Engineer: The target is a DUF4362 domain-containing protein from Bacillales: MFIFLGGCSPATLLDAIEESGREHTEILFEDNNDNVVIFLSEDYTGQPMLSINTFSVDDSGYKYNSGSGEHSSDIDTSKIFEKIRVTSVGNNSFGALWGTVFLPNAETVNYSLEDENGDVIYTSSIEISEKNSVYQKLPEDIYDHTKRLHYKILDDHNDVLVEW

The starting design is a 90-residue minibinder: MDLHEFASLAGIRFNWLYLSTKNINEQVKKEGKDIDEAINELYLTAKNWMSIETAINFLEEFLEEAKKQEDFDEDLYEFVKKFIEYIKSQ

Predicted complex (target, then binder):
């Protein structure tokens, strides 16, 4: 007699993330073209974390790709108004600019990327989401040569709120 | 459940608000920080994370949960009440 052990994949991405051991999760961004998720969570000590990783989804549910490819960073809630980074996503599948912006009236991030010689190799602009996130997939050759990020955060009148 | 767990279950940004509120109240009580200054700093901080209406709703539920604690913290409770009154007056 065979007991059929069907895998119970969670019906939601949030549940898939929390099955991996994350607690108190808020999804900030989900991209279904690249299957990318940006989320807030707490580690086992209650430390706030900002993370990006990939997931898969099929007819049986969601799977969060825990254990590899995740980029996480601590959030210092006493001082942080933004945290924007350029990293690989997943198992070095591609590079992205991504992060959070917790500033009143912030609407847009304008950014530039420099190579090791200090030459600007890429510029772009991205709208901050209603959940305070930014995400933009980078061209492969741009990510590979990026050594420095600069950005400005603008309000709806294009006034600069933060320059980094 | 304790207040930290209550805030965390409400959502990660509410836990952030709880921790900031607790820390600023400690500065008032133990480091001599001016209470009006502390309340204004907390107000500006909360605006970074959520709408003020959302903050008030959480803090009002927080006050009800705080009353249920076996080790009721009257100083924190009164500080939160003053903060809510300040926000509503803005």
């Amino acid at each position: 007699m065979f007991i059929f052990l069907g895998g119970c994949s969670p019906a939601t991405l949030l549940d898939a993330i929390e099955e991996s051991g994350r607690e108190h999760t808020e999804i900030l961004f989900e991209d279904n073209n690249d299957n990318v998720v940006i989320f807030l969570s707490e580690d086992y000590t209650g430390q706030p974390m900002l993370s990006i990783n990939t997931f898969s989804v099929d007819d049986s549910g969601y799977k969060y790709n825990s254990g590899s490819g995740e980029h996480s960073s601590d959030i210092d809630t006493s001082k942080i108004f933004e945290k924007i980074r350029v990293t690989s996503v997943g198992n070095n599948s591609f590079g992205a600019l991504w992060g959070t912006v917790f500033l009143p009236n912030a609407e847009t991030v304008n950014y530039s990327l420099e190579d090791e010689n200090g030459d600007v190799i890429y510029t772009s602009s991205i709208e901050i989401s209603e959940k305070n996130s930014v995400y933009q997939k980078l061209p492969e050759d741009i990510y590979d040569h990026t050594k420095r990020l600069h950005y400005k955060i603008l309000d709806d009148h294009n006034d600069v709120l933060v320059e980094w | 459940m304790d207040l930290h767990e209550f805030a965390s279950l409400a959502g990660i940004r509410f836990n952030w608000l709880y921790l900031s509120t607790k820390n600023i109240n400690e500065q008032v009580k133990k480091e001599g920080k001016d209470i009006d200054e502390a309340i204004n700093e907390l107000y500006l901080t909360a605006k970074n994370w959520m709408s003020i209406e959302t903050a008030i709703n959480f803090l009002e539920e927080f006050l009800e949960e705080a009353k249920k604690q076996e080790d009721f913290d009257e100083d924190l409770y009164e500080f939160v009440k003053k903060f809510i009154e300040y926000i509503k007056s803005q």

What does the site look like?

Analyst: All structures and binding outcomes here are computed predictions, and none has been measured. The target offers strand residues, including E26, L40, E42, P48, F102 and N132, and loop residues, including T77 to I80 and P104. On the binder's second helix, I12 and W16 make nonpolar contacts, R13 forms a salt bridge with target E26, and N15 hydrogen-bonds to target E42. On its third helix, N48 and W49 meet target F102.

Engineer: If L9A were the only change to the binder, would binding remain the same?

Analyst: Yes, it is predicted to stay about the same. Neither leucine nor alanine at this first-helix position keeps steady contact with the target. The start remains the running best.

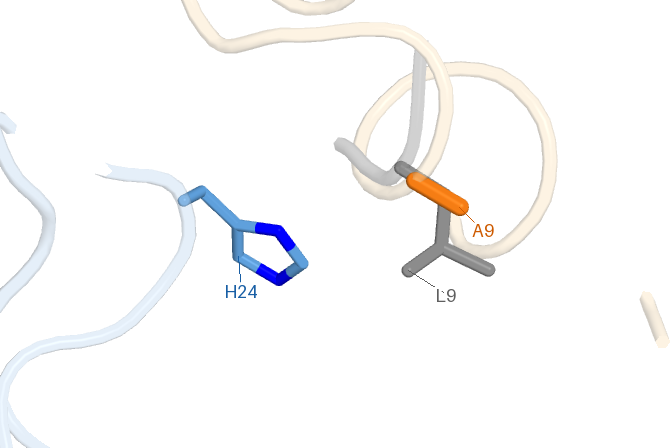
L9A near target H24, with the old side chain gray, the new one orange and target residues blue. These views use one predicted model apiece and draw its polar contacts as dashes; only those that persist from model to model count as bonds in the text.

Engineer: Does the W49Q variant hold the target more tightly?

Analyst: Seemingly not; its predicted grip loosens greatly. The tryptophan rests against target T77 and F102, while with glutamine the binder cannot be placed reliably. Losing a broad nonpolar surface is the likely cause, and W49 stays.

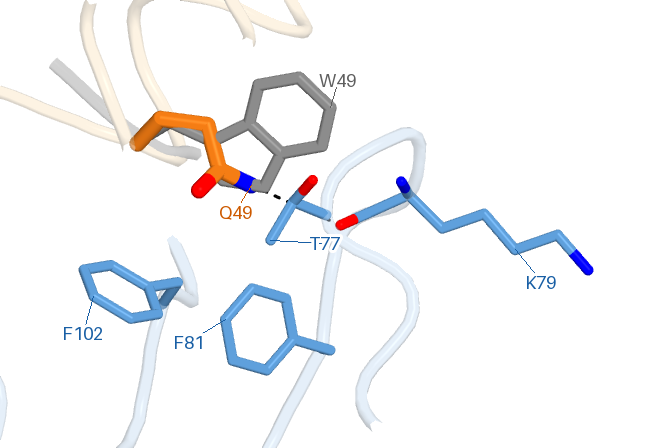
W49Q with target T77, K79, F81 and F102.

Engineer: Assess whether W49H damages binding.

Analyst: It does; modelled binding suffers badly, so the swap is dropped. Again, no dependable bound arrangement emerges. Histidine is aromatic but smaller and more polar than tryptophan, which suggests that a ring alone is insufficient beside target F102.

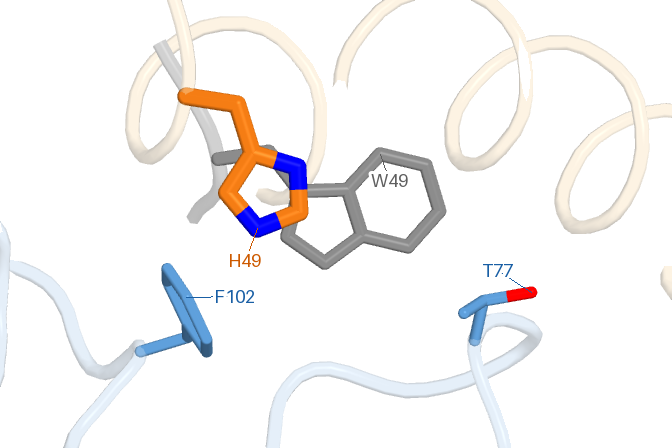
W49H with target T77 and F102.

Engineer: Rank L9Q against the running best: which binds more strongly?

Analyst: Neither; they look equivalent in the predictions. Glutamine, like leucine, finds no lasting partner on the target, so this position seems tolerant of polarity. L9 stays.

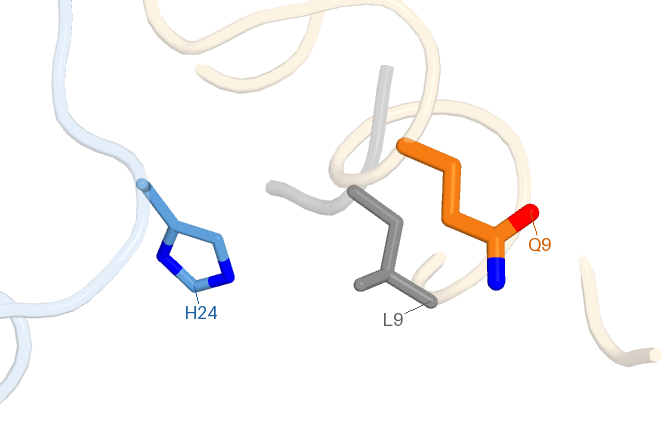
L9Q near target H24.

Engineer: Does binding get worse or better with N48S?

Analyst: Better, by prediction, and this variant becomes the running best. Asparagine lies against target F102 and P104; serine keeps both and also touches L103. The shorter side chain may let the third helix settle more snugly against that stretch.

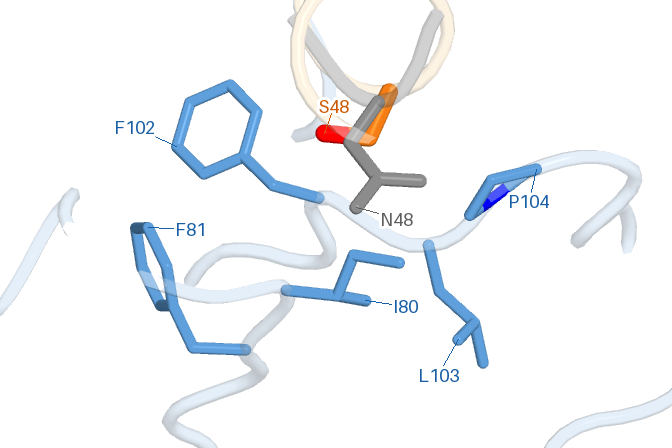
N48S with target I80, F81, F102, L103 and P104.

Engineer: Does W49Y impair binding?

Analyst: Yes, computed binding is severely impaired, so W49 remains. Tyrosine hydrogen-bonds to the backbone of target T77 but loses tryptophan's packing against T77 and F102. The polar bond apparently cannot replace that nonpolar contact.

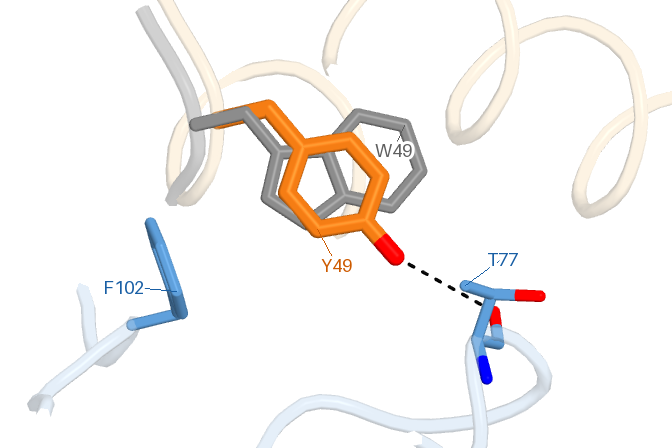
W49Y with target T77 and F102.

Engineer: If W16I were the only difference from the running best, would binding remain the same?

Analyst: No, it is expected to increase, and the swap is carried forward. Tryptophan spans target L40, I75, T77 and F102, whereas isoleucine sits against target P48. Binder H4 now touches target G46 and bonds to its backbone, and the backbone of binder S8 bonds to target H24. In exchange, binder R13 loses target F102 and K131, and binder W49 loses target T77. A compact side chain may allow the binder to reseat more favorably.

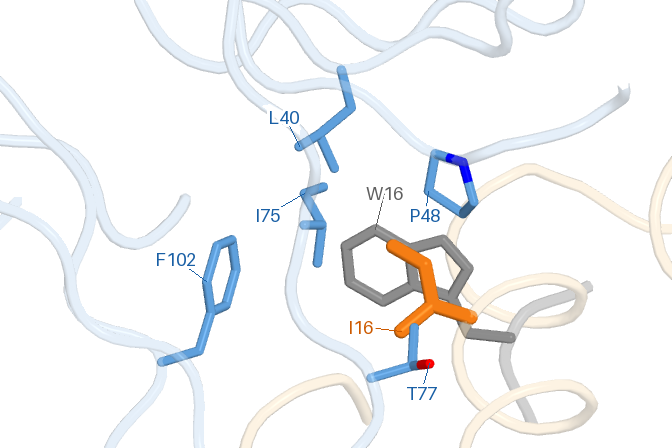
W16I with target L40, P48, I75, T77 and F102.

Engineer: Does the K47R variant hold on more tightly?

Analyst: Seemingly not; its modelled grip stays similar. This third-helix lysine has no consistent target contact, while arginine reaches target P104. That touch appears to add little, and K47 stays.

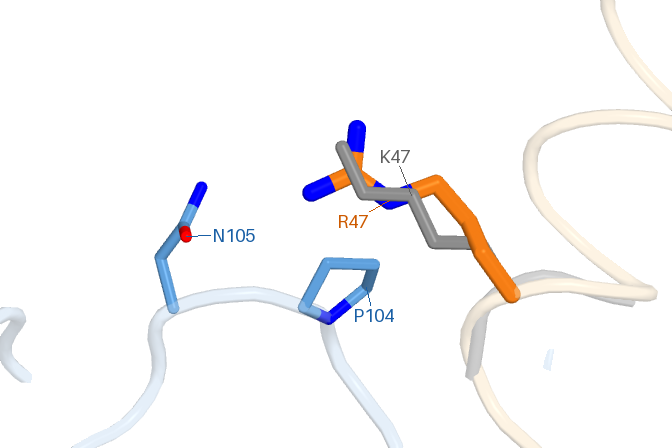
K47R with target P104 and N105.

Engineer: Assess whether S48F damages binding.

Analyst: It does; predicted binding suffers, and serine is kept. Phenylalanine lies against target F102, L103 and P104, but has no hydroxyl to make serine's hydrogen bond to the F102 backbone. Elsewhere, binder T45 gains target I80, and binder S8 bonds to target H24 through its side chain instead of its backbone. The lost F102 bond, the added bulk or both may outweigh the extra packing.

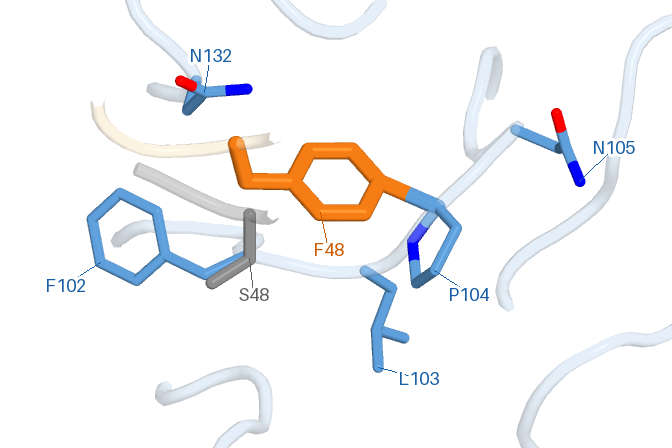
S48F with target F102, L103, P104, N105 and N132.

Engineer: Which binds more strongly, S20T or the running best?

Analyst: Neither; their computed binding looks equivalent, so S20 stays. Both side chains hydrogen-bond from the second helix to the backbone of target T77. Threonine loses serine's packing against that residue, at no evident cost.

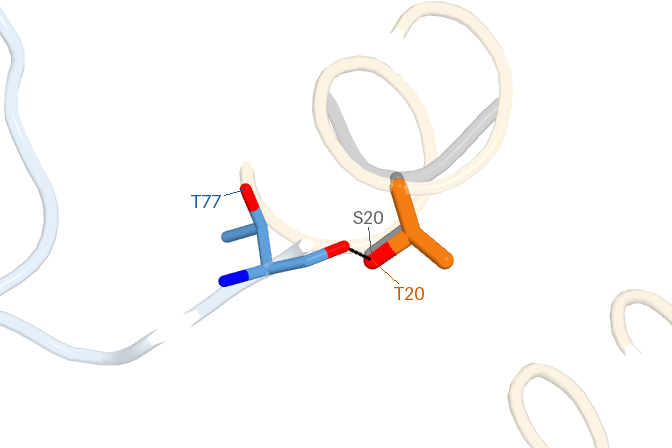
S20T with target T77.

Engineer: Can you tell me whether binding gets worse or better with I24Y?

Analyst: Most likely better, the predictions say, making this the running best. Isoleucine at this second-helix position has no stable target contact, while the longer tyrosine grazes target S78, K79 and I80. Binder N23 gains packing and a hydrogen bond at target T77, and binder S8 gains a bond to target H24, though binder I12 loses target P48. Tyrosine's own contacts are light, so part of the benefit may be indirect.

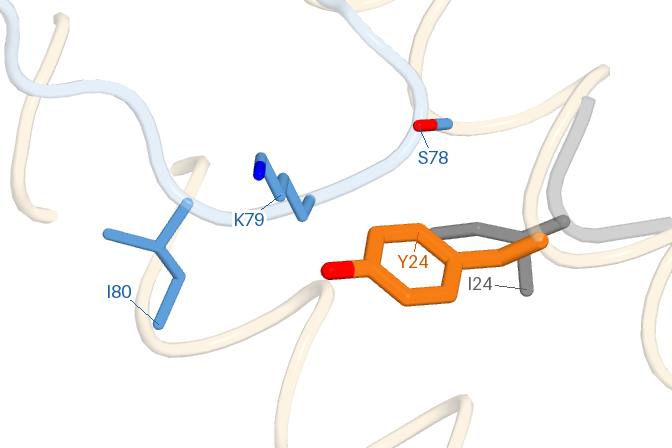
I24Y with target S78, K79 and I80.

Engineer: Does W49I impair binding?

Analyst: No, it improves predicted binding and joins the running best. Tryptophan here touches target I75, F81 and F102; isoleucine keeps only F102. However, binder I12 regains target P48, binder R13 again bonds to the backbone of target K131, and binder I16 reaches target F102. Unlike glutamine, histidine and tyrosine, isoleucine is wholly nonpolar, and it may preserve the F102 contact while giving the second helix room. Those other swaps sit in earlier designs, so the comparison is imperfect.

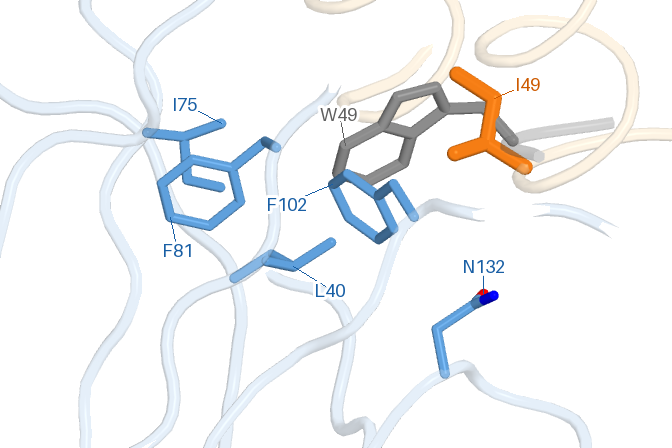
W49I with target L40, I75, F81, F102 and N132.

Engineer: With N23H as the only difference, would binding remain the same?

Analyst: No, it is predicted to decrease, so N23 stays. From the second helix, asparagine nestles against target T77 and S78 and hydrogen-bonds to both the backbone and side chain of T77. Histidine retains only the S78 contact. Binder Y24 also loses target K79 and I80, and binder I16 loses target F102. New contacts from binder S20 to target T77 and binder T45 to target I80 apparently cannot compensate; the ring probably fits this loop less well than the amide.

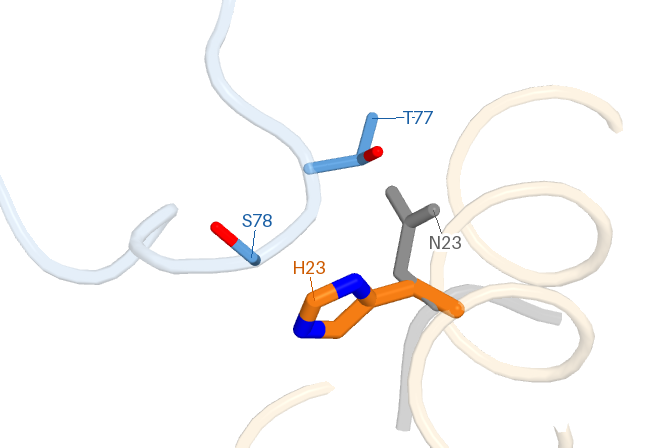
N23H with target T77 and S78.

Engineer: Does the S48Y variant hold the target more tightly?

Analyst: Seemingly not; its computed grip loosens, and S48 is retained. Tyrosine covers target F102 through P104 and touches and bonds to target N132, but serine's bond to the F102 backbone disappears. Binder S8, I16 and K47 also lose contacts with target H24, F102 and P104, respectively. As with phenylalanine, a large ring may disturb how the binder sits.

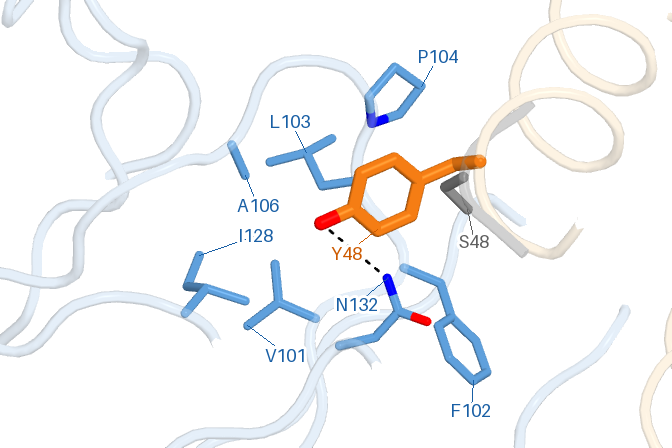
S48Y with target F102, L103, P104, N132 and nearby residues.

Engineer: Assess whether E41Q damages binding.

Analyst: It doesn't; modelled binding is stable, and the running best is unchanged. Either side chain leans from the third helix onto target I80, suggesting that the charge matters little. Binder S8 loses its backbone bond to target H24 without a clear penalty.

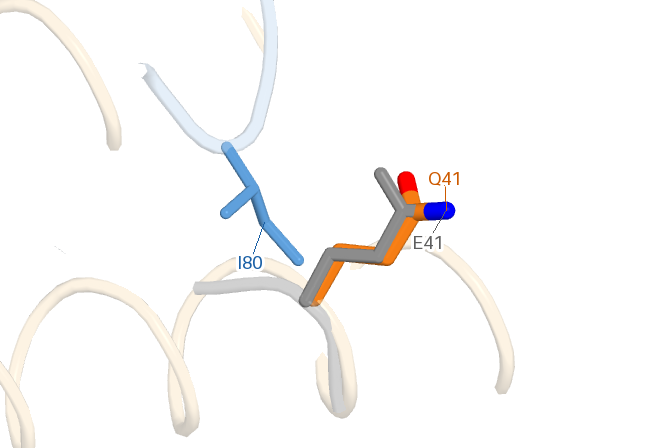
E41Q with target I80.

Engineer: Which design is best overall?

Analyst: The one carrying N48S, W16I, I24Y and W49I. Its predicted binding is far better than the start's, and its interface is modelled with confidence: MDLHEFASLAGIRFNILYLSTKNYNEQVKKEGKDIDEAINELYLTAKSIMSIETAINFLEEFLEEAKKQEDFDEDLYEFVKKFIEYIKSQ

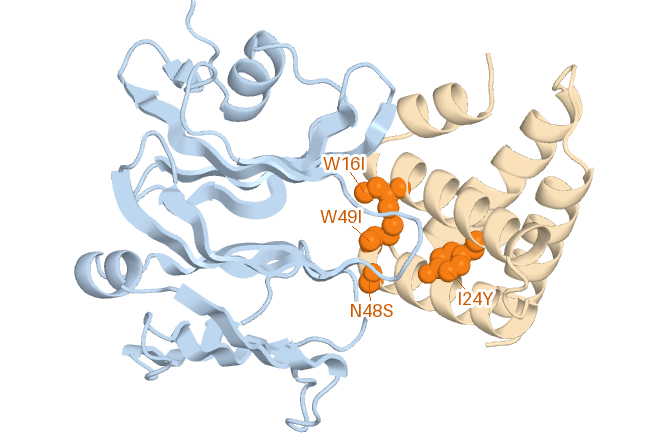
The final complex, with the target pale blue, the binder pale orange and side chains that differ from the start as orange spheres.

Engineer: What does this target want from a binder?

Analyst: The predictions favor compact nonpolar side chains at binder positions 12, 16 and 49, covering target L40, P48 and F102. Around them, they favor polar partners: binder R13 for target E26 and N132, binder N15 for target E42, and binder N23 for target T77. The roles of positions 12, 13 and 15 rest on contacts alone, since no variant changes them. Binder position 48 does best with a small serine that bonds to the target's F102 backbone, and position 24 with a tyrosine reaching target K79 and I80.

The swaps at binder positions 9, 20, 41 and 47 make little predicted difference. The predictions argue against bulky rings at 48, histidine at 23 and, most strongly, glutamine, histidine or tyrosine at 49.